# Antibody Fv variants against a Halobacteriales PRC-barrel domain-containing protein

Target sequence (residues cited without a prefix): MVAQFTDRHLGKRVVDHNGVEVGTVDDVRNGDLYVKVGPDADSETLSELHWDGTVNKEVHRLPDQYVSDITDTTVRITI

Starting Fv (heavy chain H: and light chain L:, each numbered sequentially): VH: EVKLEESGGGLVQPGGSMKLSCVASRFPFDNSTMNWVRQSPEKGLEWVAQINFKYYGYATHYAESVKGRFTISRDDSKSSVYLQMNNLRAEDTGIYYCTGGSFSNWGQGTLVTVSA VL: DIVMTQAAPSVPVTPGESVSISCRSSKSLLDNEGDTDLYWFLQRPGQSPQLLIYRASSRESGVPDRFSGSGSGTAFTLRISRVEAEDVGVYYCMQDLEVPFTFGAGTKLELK

Modelled complex:
Amino acid sequence: MVAQFTDRHLGKRVVDHNGVEVGTVDDVRNGDLYVKVGPDADSETLSELHWDGTVNKEVHRLPDQYVSDITDTTVRITI
Amino acid sequence: EVKLEESGGGLVQPGGSMKLSCVASRFPFDNSTMNWVRQSPEKGLEWVAQINFKYYGYATHYAESVKGRFTISRDDSKSSVYLQMNNLRAEDTGIYYCTGGSFSNWGQGTLVTVSA
Amino acid sequence: DIVMTQAAPSVPVTPGESVSISCRSSKSLLDNEGDTDLYWFLQRPGQSPQLLIYRASSRESGVPDRFSGSGSGTAFTLRISRVEAEDVGVYYCMQDLEVPFTFGAGTKLELK
């Protein structure tokens, strides 16, 4: 098993394919990124991530399949 | 350091009203869901109410035992959450905690005593 | 409503021993994101609750690594290795899978 992500990504901005902020990396556990939803997140993007079907949580797991690129400051998603 | 500070508790007679406040400092309040949790010897820890942040339309949820009597609200400009409690009953007696950050941060609690 | 059951109201322990505290839920706490919505708190005498474990097994920042959580579905365990005097207090499990959020009745850890 290969760990996907490390805690070096803590605090990075999570942006959609247009560069619009979705949230920030809040936690990294067992190779998974966890994202705290930003105050300006777009509801359509959150629906496509299936984050609109849980009991109103601040932090959601970001499946690695949605990650397209990681820079020094950002995590870009395909959605 | 993160700090949540409750205030407004005290002694009140049955049928009375009281408003609790919780002020957050050094806390990302604008995108945090806030909860009130109370504690009594008889019932232990009991979740009371939740208010979400702007994206979720400031949606609220209440324990059935307080629905219709308690109102949770927030003022993001003051980093504050409130609990308006009306028609208080003896069973509402307890220490009321404000908590946020997915329950990672708790205030010190404020005591509410409902007694004749 | 999801019932959270902590069968042991208290557990005596000698400092340096390891202990386990159990919690059961009346339904699975697995959410639609693949996480288990289970928390452990410690409330020391005279203090507010302190988060120890979230998502069943993730340790909160600043919590010593002698605390660990395990379990899935409906059965959960908090393990405390080499108990210290500062670990005295009441341990609660909680779920936030669905409202109302519910707590166990607590398990008091007492030094012998």

All structures and changes in binding described here are computed predictions, not measurements.

## 1. H:Ser32Lys/H:Gly101Ser

H:Ser32Lys/H:Gly101Ser underperforms the starting design in silico, so that design remains the template, the best so far. H:Ser32 (CDR-H1) and H:Gly101 (CDR-H3) both graze target Glu58, and the serine also brushes Lys36. The variant has no reliable pose, so crowding is only a possible cause.

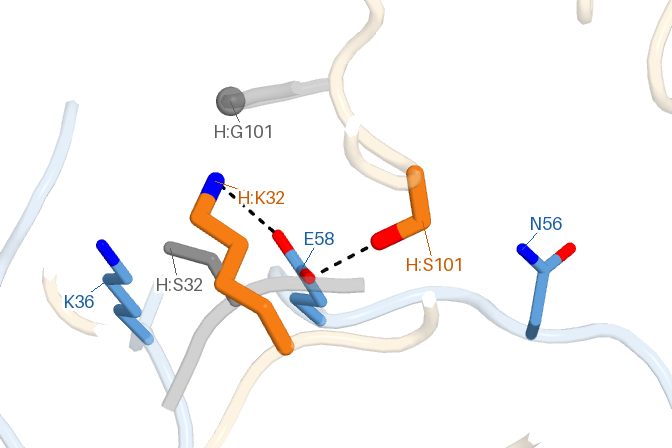
H:Ser32Lys/H:Gly101Ser near target Lys36, Asn56 and Glu58, with old side chains gray, new ones orange and target residues blue. Here and below, any dashes link polar atoms that lie close in one sampled model; only those that persist from model to model count as bonds in the text.

## 2. H:Gly101Asn/L:Asp37Trp

H:Gly101Asn/L:Asp37Trp also underperforms in silico. It enlarges the glycine beside Glu58 and removes the CDR-L1 carboxylate that pairs with Lys57. Either change could be costly, but the placement is too uncertain to tell.

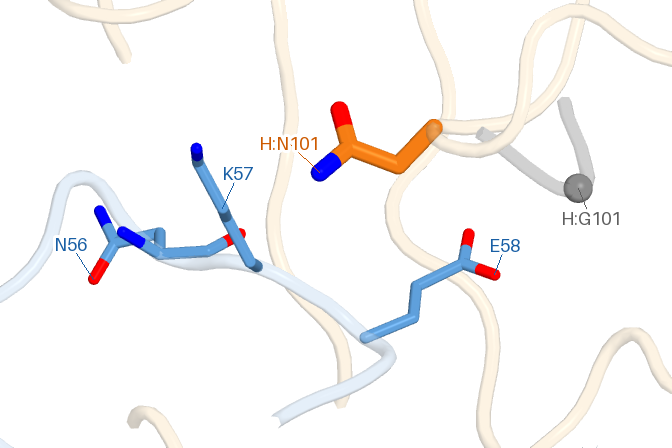
H:Gly101Asn overlaid on the template pose, near Asn56, Lys57 and Glu58.

## 3. H:Ser32Glu/L:Asp35Tyr

With H:Ser32Glu/L:Asp35Tyr, the Fv underperforms badly in silico. In the template, L:Asp35 (CDR-L1) hydrogen-bonds and packs with Tyr34. A bulky ring may not fit there, and H:Glu32 may repel Glu58, although no dependable pose supports either idea.

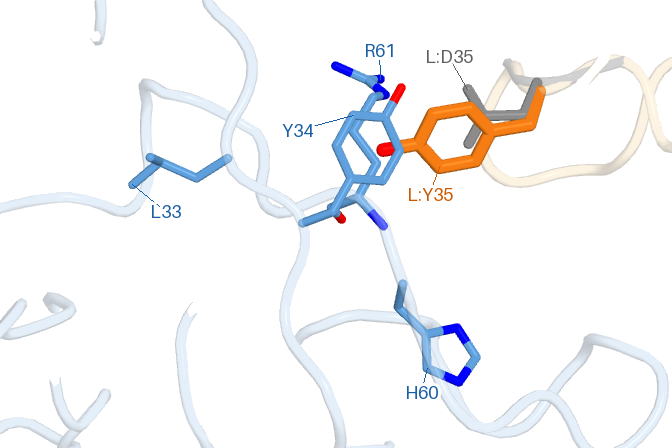
L:Asp35Tyr overlaid on the template pose, near Leu33, Tyr34, His60 and Arg61.

## 4. H:Tyr56Phe/H:Phe103Leu

H:Tyr56Phe/H:Phe103Leu outperforms the template in silico and replaces it. In CDR-H2, H:Phe56 keeps the tyrosine's packing on Asn56 but gives up hydrogen bonds to His60 and the Lys57 backbone, which suggests the hydroxyl is dispensable. Neither residue at H:103 touches the target consistently, but neighboring H:Ser102 gains a hydrogen bond to Glu58. Neither mutation can be credited alone.

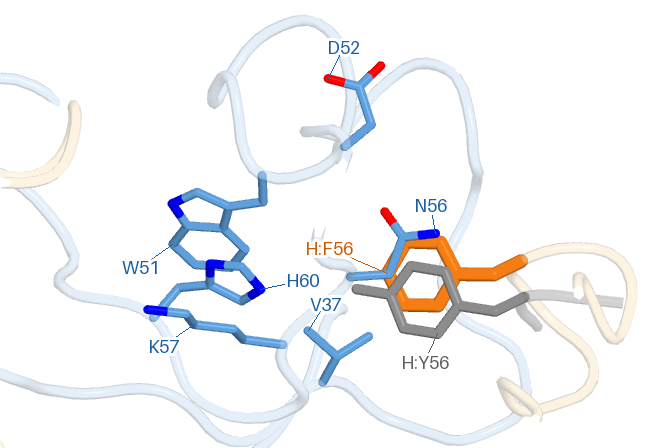
H:Tyr56Phe with Val37, Trp51, Asp52, Asn56, Lys57 and His60.

## 5. H:Asn31Leu

The single mutation H:Asn31Leu underperforms in silico. The CDR-H1 asparagine packs on Lys36 and Pro39 and hydrogen-bonds to Lys36 and the Val37 backbone. Leucine keeps only the Pro39 contact, and H:Phe53 loses its packing on Val37 and Glu58. This exposed target backbone appears to need a polar partner.

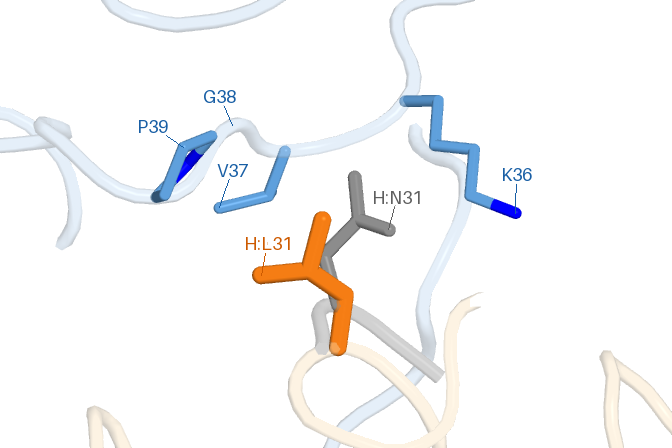
H:Asn31Leu beside Lys36, Val37, Gly38 and Pro39.

## 6. H:Lys54Phe/H:Tyr55Arg

In silico, the CDR-H2 pair H:Lys54Phe/H:Tyr55Arg underperforms by a wide margin. H:Phe54 trades a salt bridge with Asp40 for a glancing contact with Pro39. H:Tyr55 rests on Ser43 and Leu46, whereas arginine hydrogen-bonds to the backbone of Gly38, Pro39 and Ala41. Meanwhile, H:Pro28 and H:Asn31 lose interactions with Lys36, and H:Phe53 leaves Val37, so the new bonds may come at the neighbors' expense.

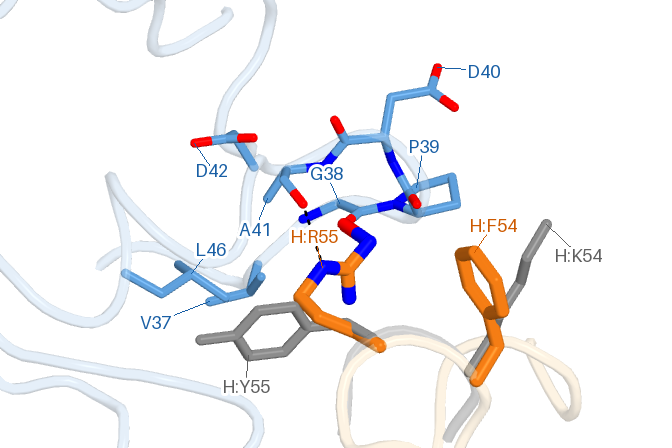
H:Lys54Phe/H:Tyr55Arg with the Val37–Asp42 stretch and Leu46.

## 7. H:Asn52Gln/L:Asp31Gln

H:Asn52Gln/L:Asp31Gln underperforms the template in silico. The longer CDR-H2 amide turns a marginal contact with Asn56 into packing and a hydrogen bond. However, neutral L:Gln31 (CDR-L1) forfeits the salt bridge to Lys57, and H:Phe53 slips off Glu58. The lost charge pair plausibly outweighs the gain.

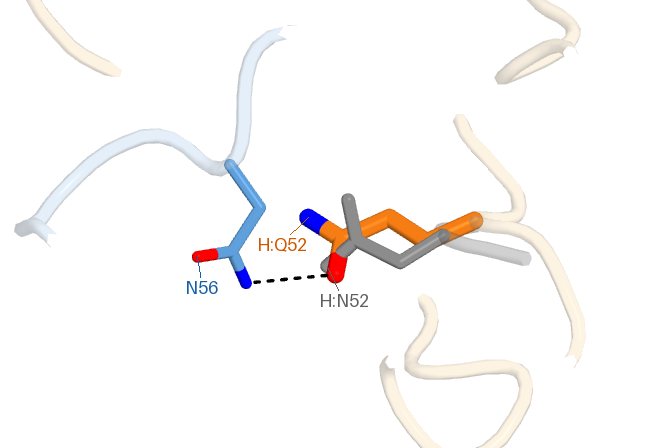
H:Asn52Gln beside Asn56.

## 8. H:Ser32Arg

H:Ser32Arg alone underperforms severely in silico. The template's serine hydrogen-bonds to Glu58. Arginine could in principle pair with that acid, yet no credible pose emerges. Together with the lysine and glutamate variants, this suggests little room for a long side chain of either charge.

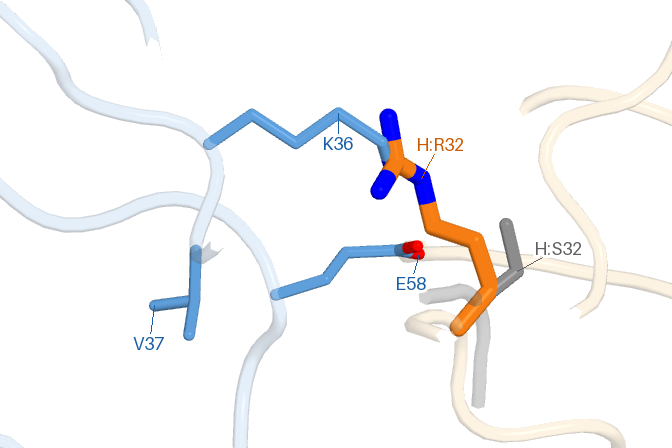
H:Ser32Arg overlaid on the template pose, near Lys36, Val37 and Glu58.

## 9. H:Thr33Arg/L:Leu97Thr

The H:Thr33Arg/L:Leu97Thr variant underperforms heavily in silico. H:Thr33 (CDR-H1) only skims Asn56 and Glu58, while arginine packs on Asn56 and hydrogen-bonds with Lys57 and Glu58. In CDR-L3, L:Thr97 loses the leucine's faint contact with Val55. The added contacts do not explain the decline, but losses at Lys36 and Val37, like those in variant 6, may contribute.

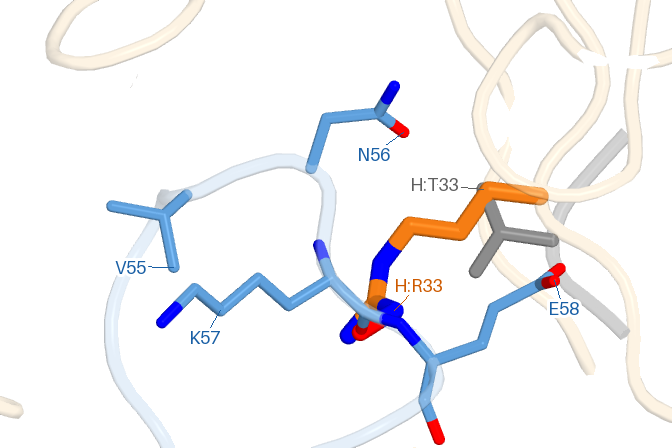
H:Thr33Arg with Val55, Asn56, Lys57 and Glu58.

## 10. H:Gly101Arg

H:Gly101Arg greatly underperforms in silico. Arginine reaches Asp26 for a salt bridge and packs on Glu58, but sits close to positively charged Lys36. The hydrogen bonds from H:Gly101 and H:Ser102 to Glu58 disappear, as does the L:Asp96 salt bridge to Lys57. A side chain here probably disturbs the close fit of CDR-H3.

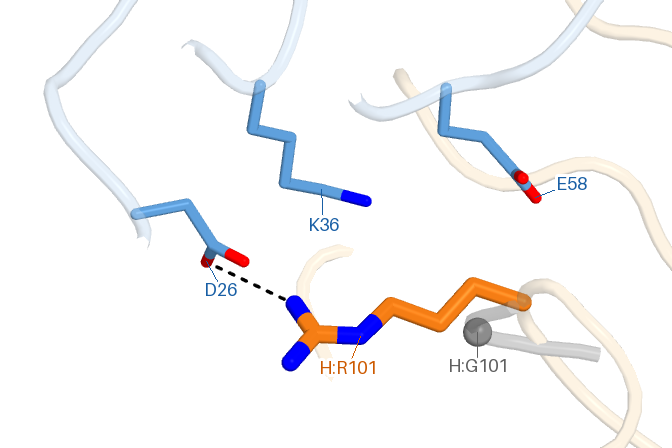
H:Gly101Arg with Asp26, Lys36 and Glu58.

## 11. H:Asn31Arg/H:Gly101His

Combining H:Asn31Arg/H:Gly101His gives a variant that underperforms sharply in silico. H:Arg31 still packs on Lys36 and Pro39 but, like leucine, lacks the asparagine's hydrogen bonds. H:His101 packs on Lys57 and Glu58, while H:101 and H:Ser102 again lose their hydrogen bonds to Glu58. Packing seems a poor substitute for these polar contacts.

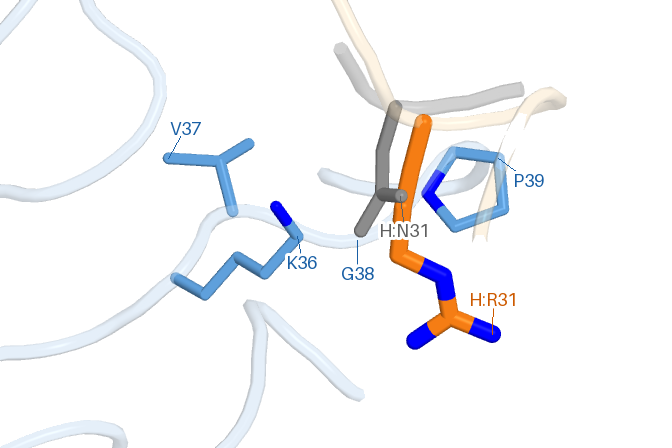
H:Asn31Arg beside Lys36, Val37, Gly38 and Pro39.

## 12. H:Ser32Pro/H:Ser102Arg

H:Ser32Pro/H:Ser102Arg underperforms in silico, and the deficit is large. Both serines hydrogen-bond to Glu58 in the template. Proline cannot donate such a bond, and arginine pairs with Asp26 instead. As in variant 10, reaching Asp26 apparently fails to compensate for releasing Glu58.

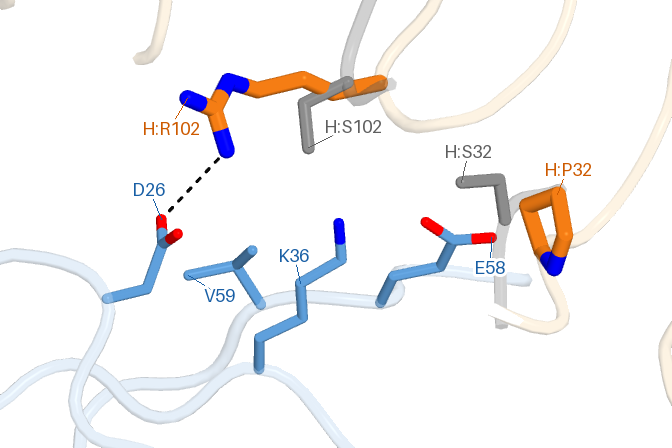
H:Ser32Pro/H:Ser102Arg with Asp26, Lys36, Glu58 and Val59.

## 13. H:Tyr55Val

H:Tyr55Val outperforms the template in silico and is carried forward. Tyrosine lies on Ser43 and Leu46, whereas the compact valine packs against Pro39, Asp40 and Ala41. H:Phe56 gains packing on Val37 and Leu46, suggesting that the smaller neighbor lets its ring reach this hydrophobic patch. The gain comes despite loss of the H:Lys54 salt bridge to Asp40.

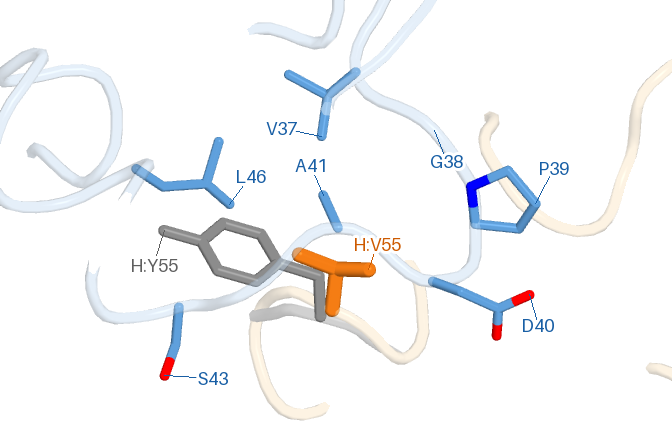
H:Tyr55Val with the Val37–Ala41 stretch, Ser43 and Leu46.

## 14. H:Thr33His/H:Val55Ala

With H:Thr33His/H:Val55Ala, the Fv outperforms the template in silico and succeeds it. H:His33 keeps the threonine's main-chain hydrogen bond to Glu58, adds one to the Lys57 backbone and packs along Asn56–Glu58. H:Ala55 retains the Ala41 contact and forms a backbone-to-backbone hydrogen bond with Pro39, perhaps because it can approach more closely. H:Asn35 and H:Asn52 gain bonds to Asn56 and Val55, respectively, although H:Gly101 loses its bond to Glu58. The two mutations' contributions are not separated.

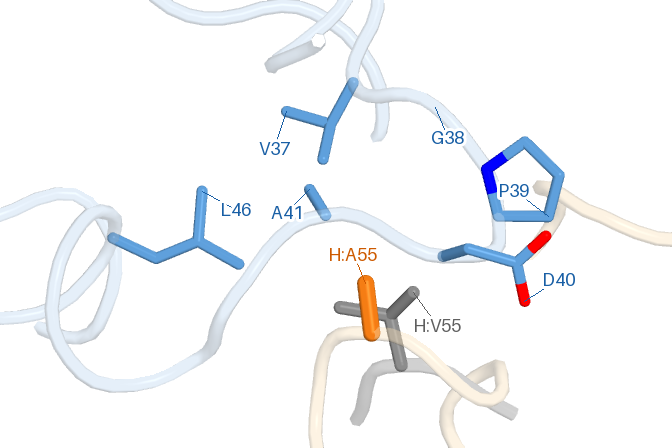
H:Val55Ala with the Val37–Ala41 stretch and Leu46.

## 15. L:Ser58Ile/L:Leu97Val

L:Ser58Ile/L:Leu97Val roughly matches the template in silico and is not retained. In CDR-L2, isoleucine packs on Arg29, which serine only brushes. L:Val97 loses the leucine's slight contact with Thr54. These contacts either matter little or offset each other.

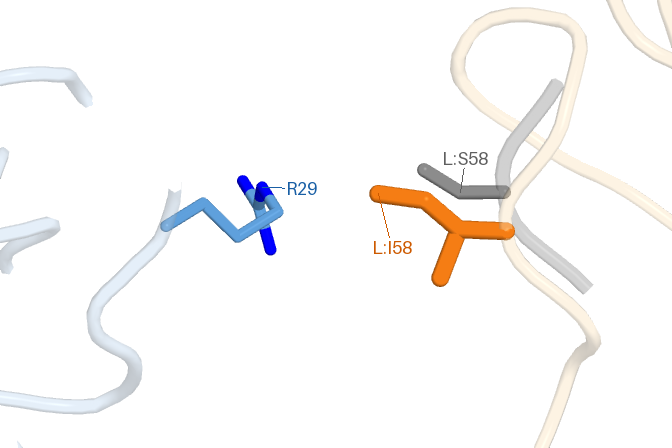
L:Ser58Ile beside Arg29.

## 16. H:His33Ser

H:His33Ser underperforms in silico. Serine preserves the main-chain bond to Glu58 but loses the ring's packing and the bond to Lys57. Hydrogen bonds from H:Asn35, H:Asn52 and the H:Ser102 side chain also vanish. Histidine therefore seems to support the surrounding polar network, and the arginine variant suggests that size alone is insufficient.

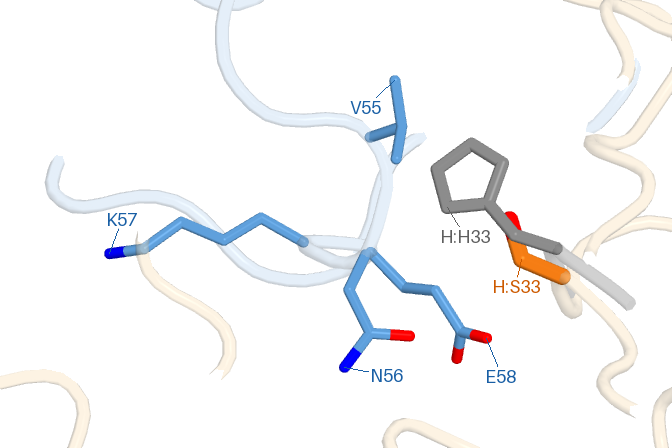
H:His33Ser with Val55, Asn56, Lys57 and Glu58.

## Final design and target preferences

Variant 14 is the best overall. It carries H:Thr33His/H:Tyr55Ala/H:Tyr56Phe/H:Phe103Leu, far outperforms the starting design in silico and has a confidently modelled interface.

Final sequence: VH: EVKLEESGGGLVQPGGSMKLSCVASRFPFDNSHMNWVRQSPEKGLEWVAQINFKAFGYATHYAESVKGRFTISRDDSKSSVYLQMNNLRAEDTGIYYCTGGSLSNWGQGTLVTVSA VL: DIVMTQAAPSVPVTPGESVSISCRSSKSLLDNEGDTDLYWFLQRPGQSPQLLIYRASSRESGVPDRFSGSGSGTAFTLRISRVEAEDVGVYYCMQDLEVPFTFGAGTKLELK

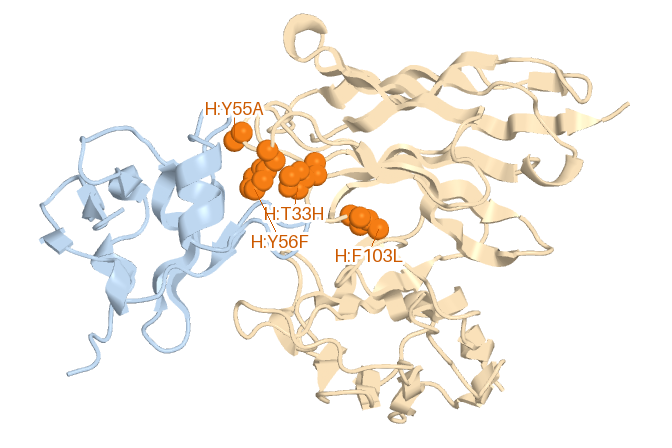
The final complex, with the target pale blue, the Fv pale orange and side chains that differ from the start as orange spheres.

The predictions favor a close polar fit around the target's Val55–Glu58 loop. H:His33 lies along it, H:Ser102 hydrogen-bonds to Glu58, and H:Asn35, H:Gln50 and L:Asp96 bond to Asn56. Lys57 favors acidic partners, supplied by L:Asp31, L:Glu33 and L:Asp35, while L:Phe101 covers Val55 and Asn56.

Along Val37–Ala41, the models prefer a short amide at H:31 to bond with the backbone and a small nonpolar residue at H:55. Aromatic rings at H:53 and H:56 cover Val37, Pro39 and Leu46.

The predictions argue against replacing H:Ser32 or H:Gly101 with larger residues, removing the acids near Lys57, or reaching for Asp26 at the expense of Glu58. Every variant that introduces arginine into the heavy-chain loops underperforms in silico, even when it adds contacts. Because many mutations appear only in pairs, the firmest evidence concerns H:31, H:32, H:33, H:55 and H:101, each of which is also varied alone.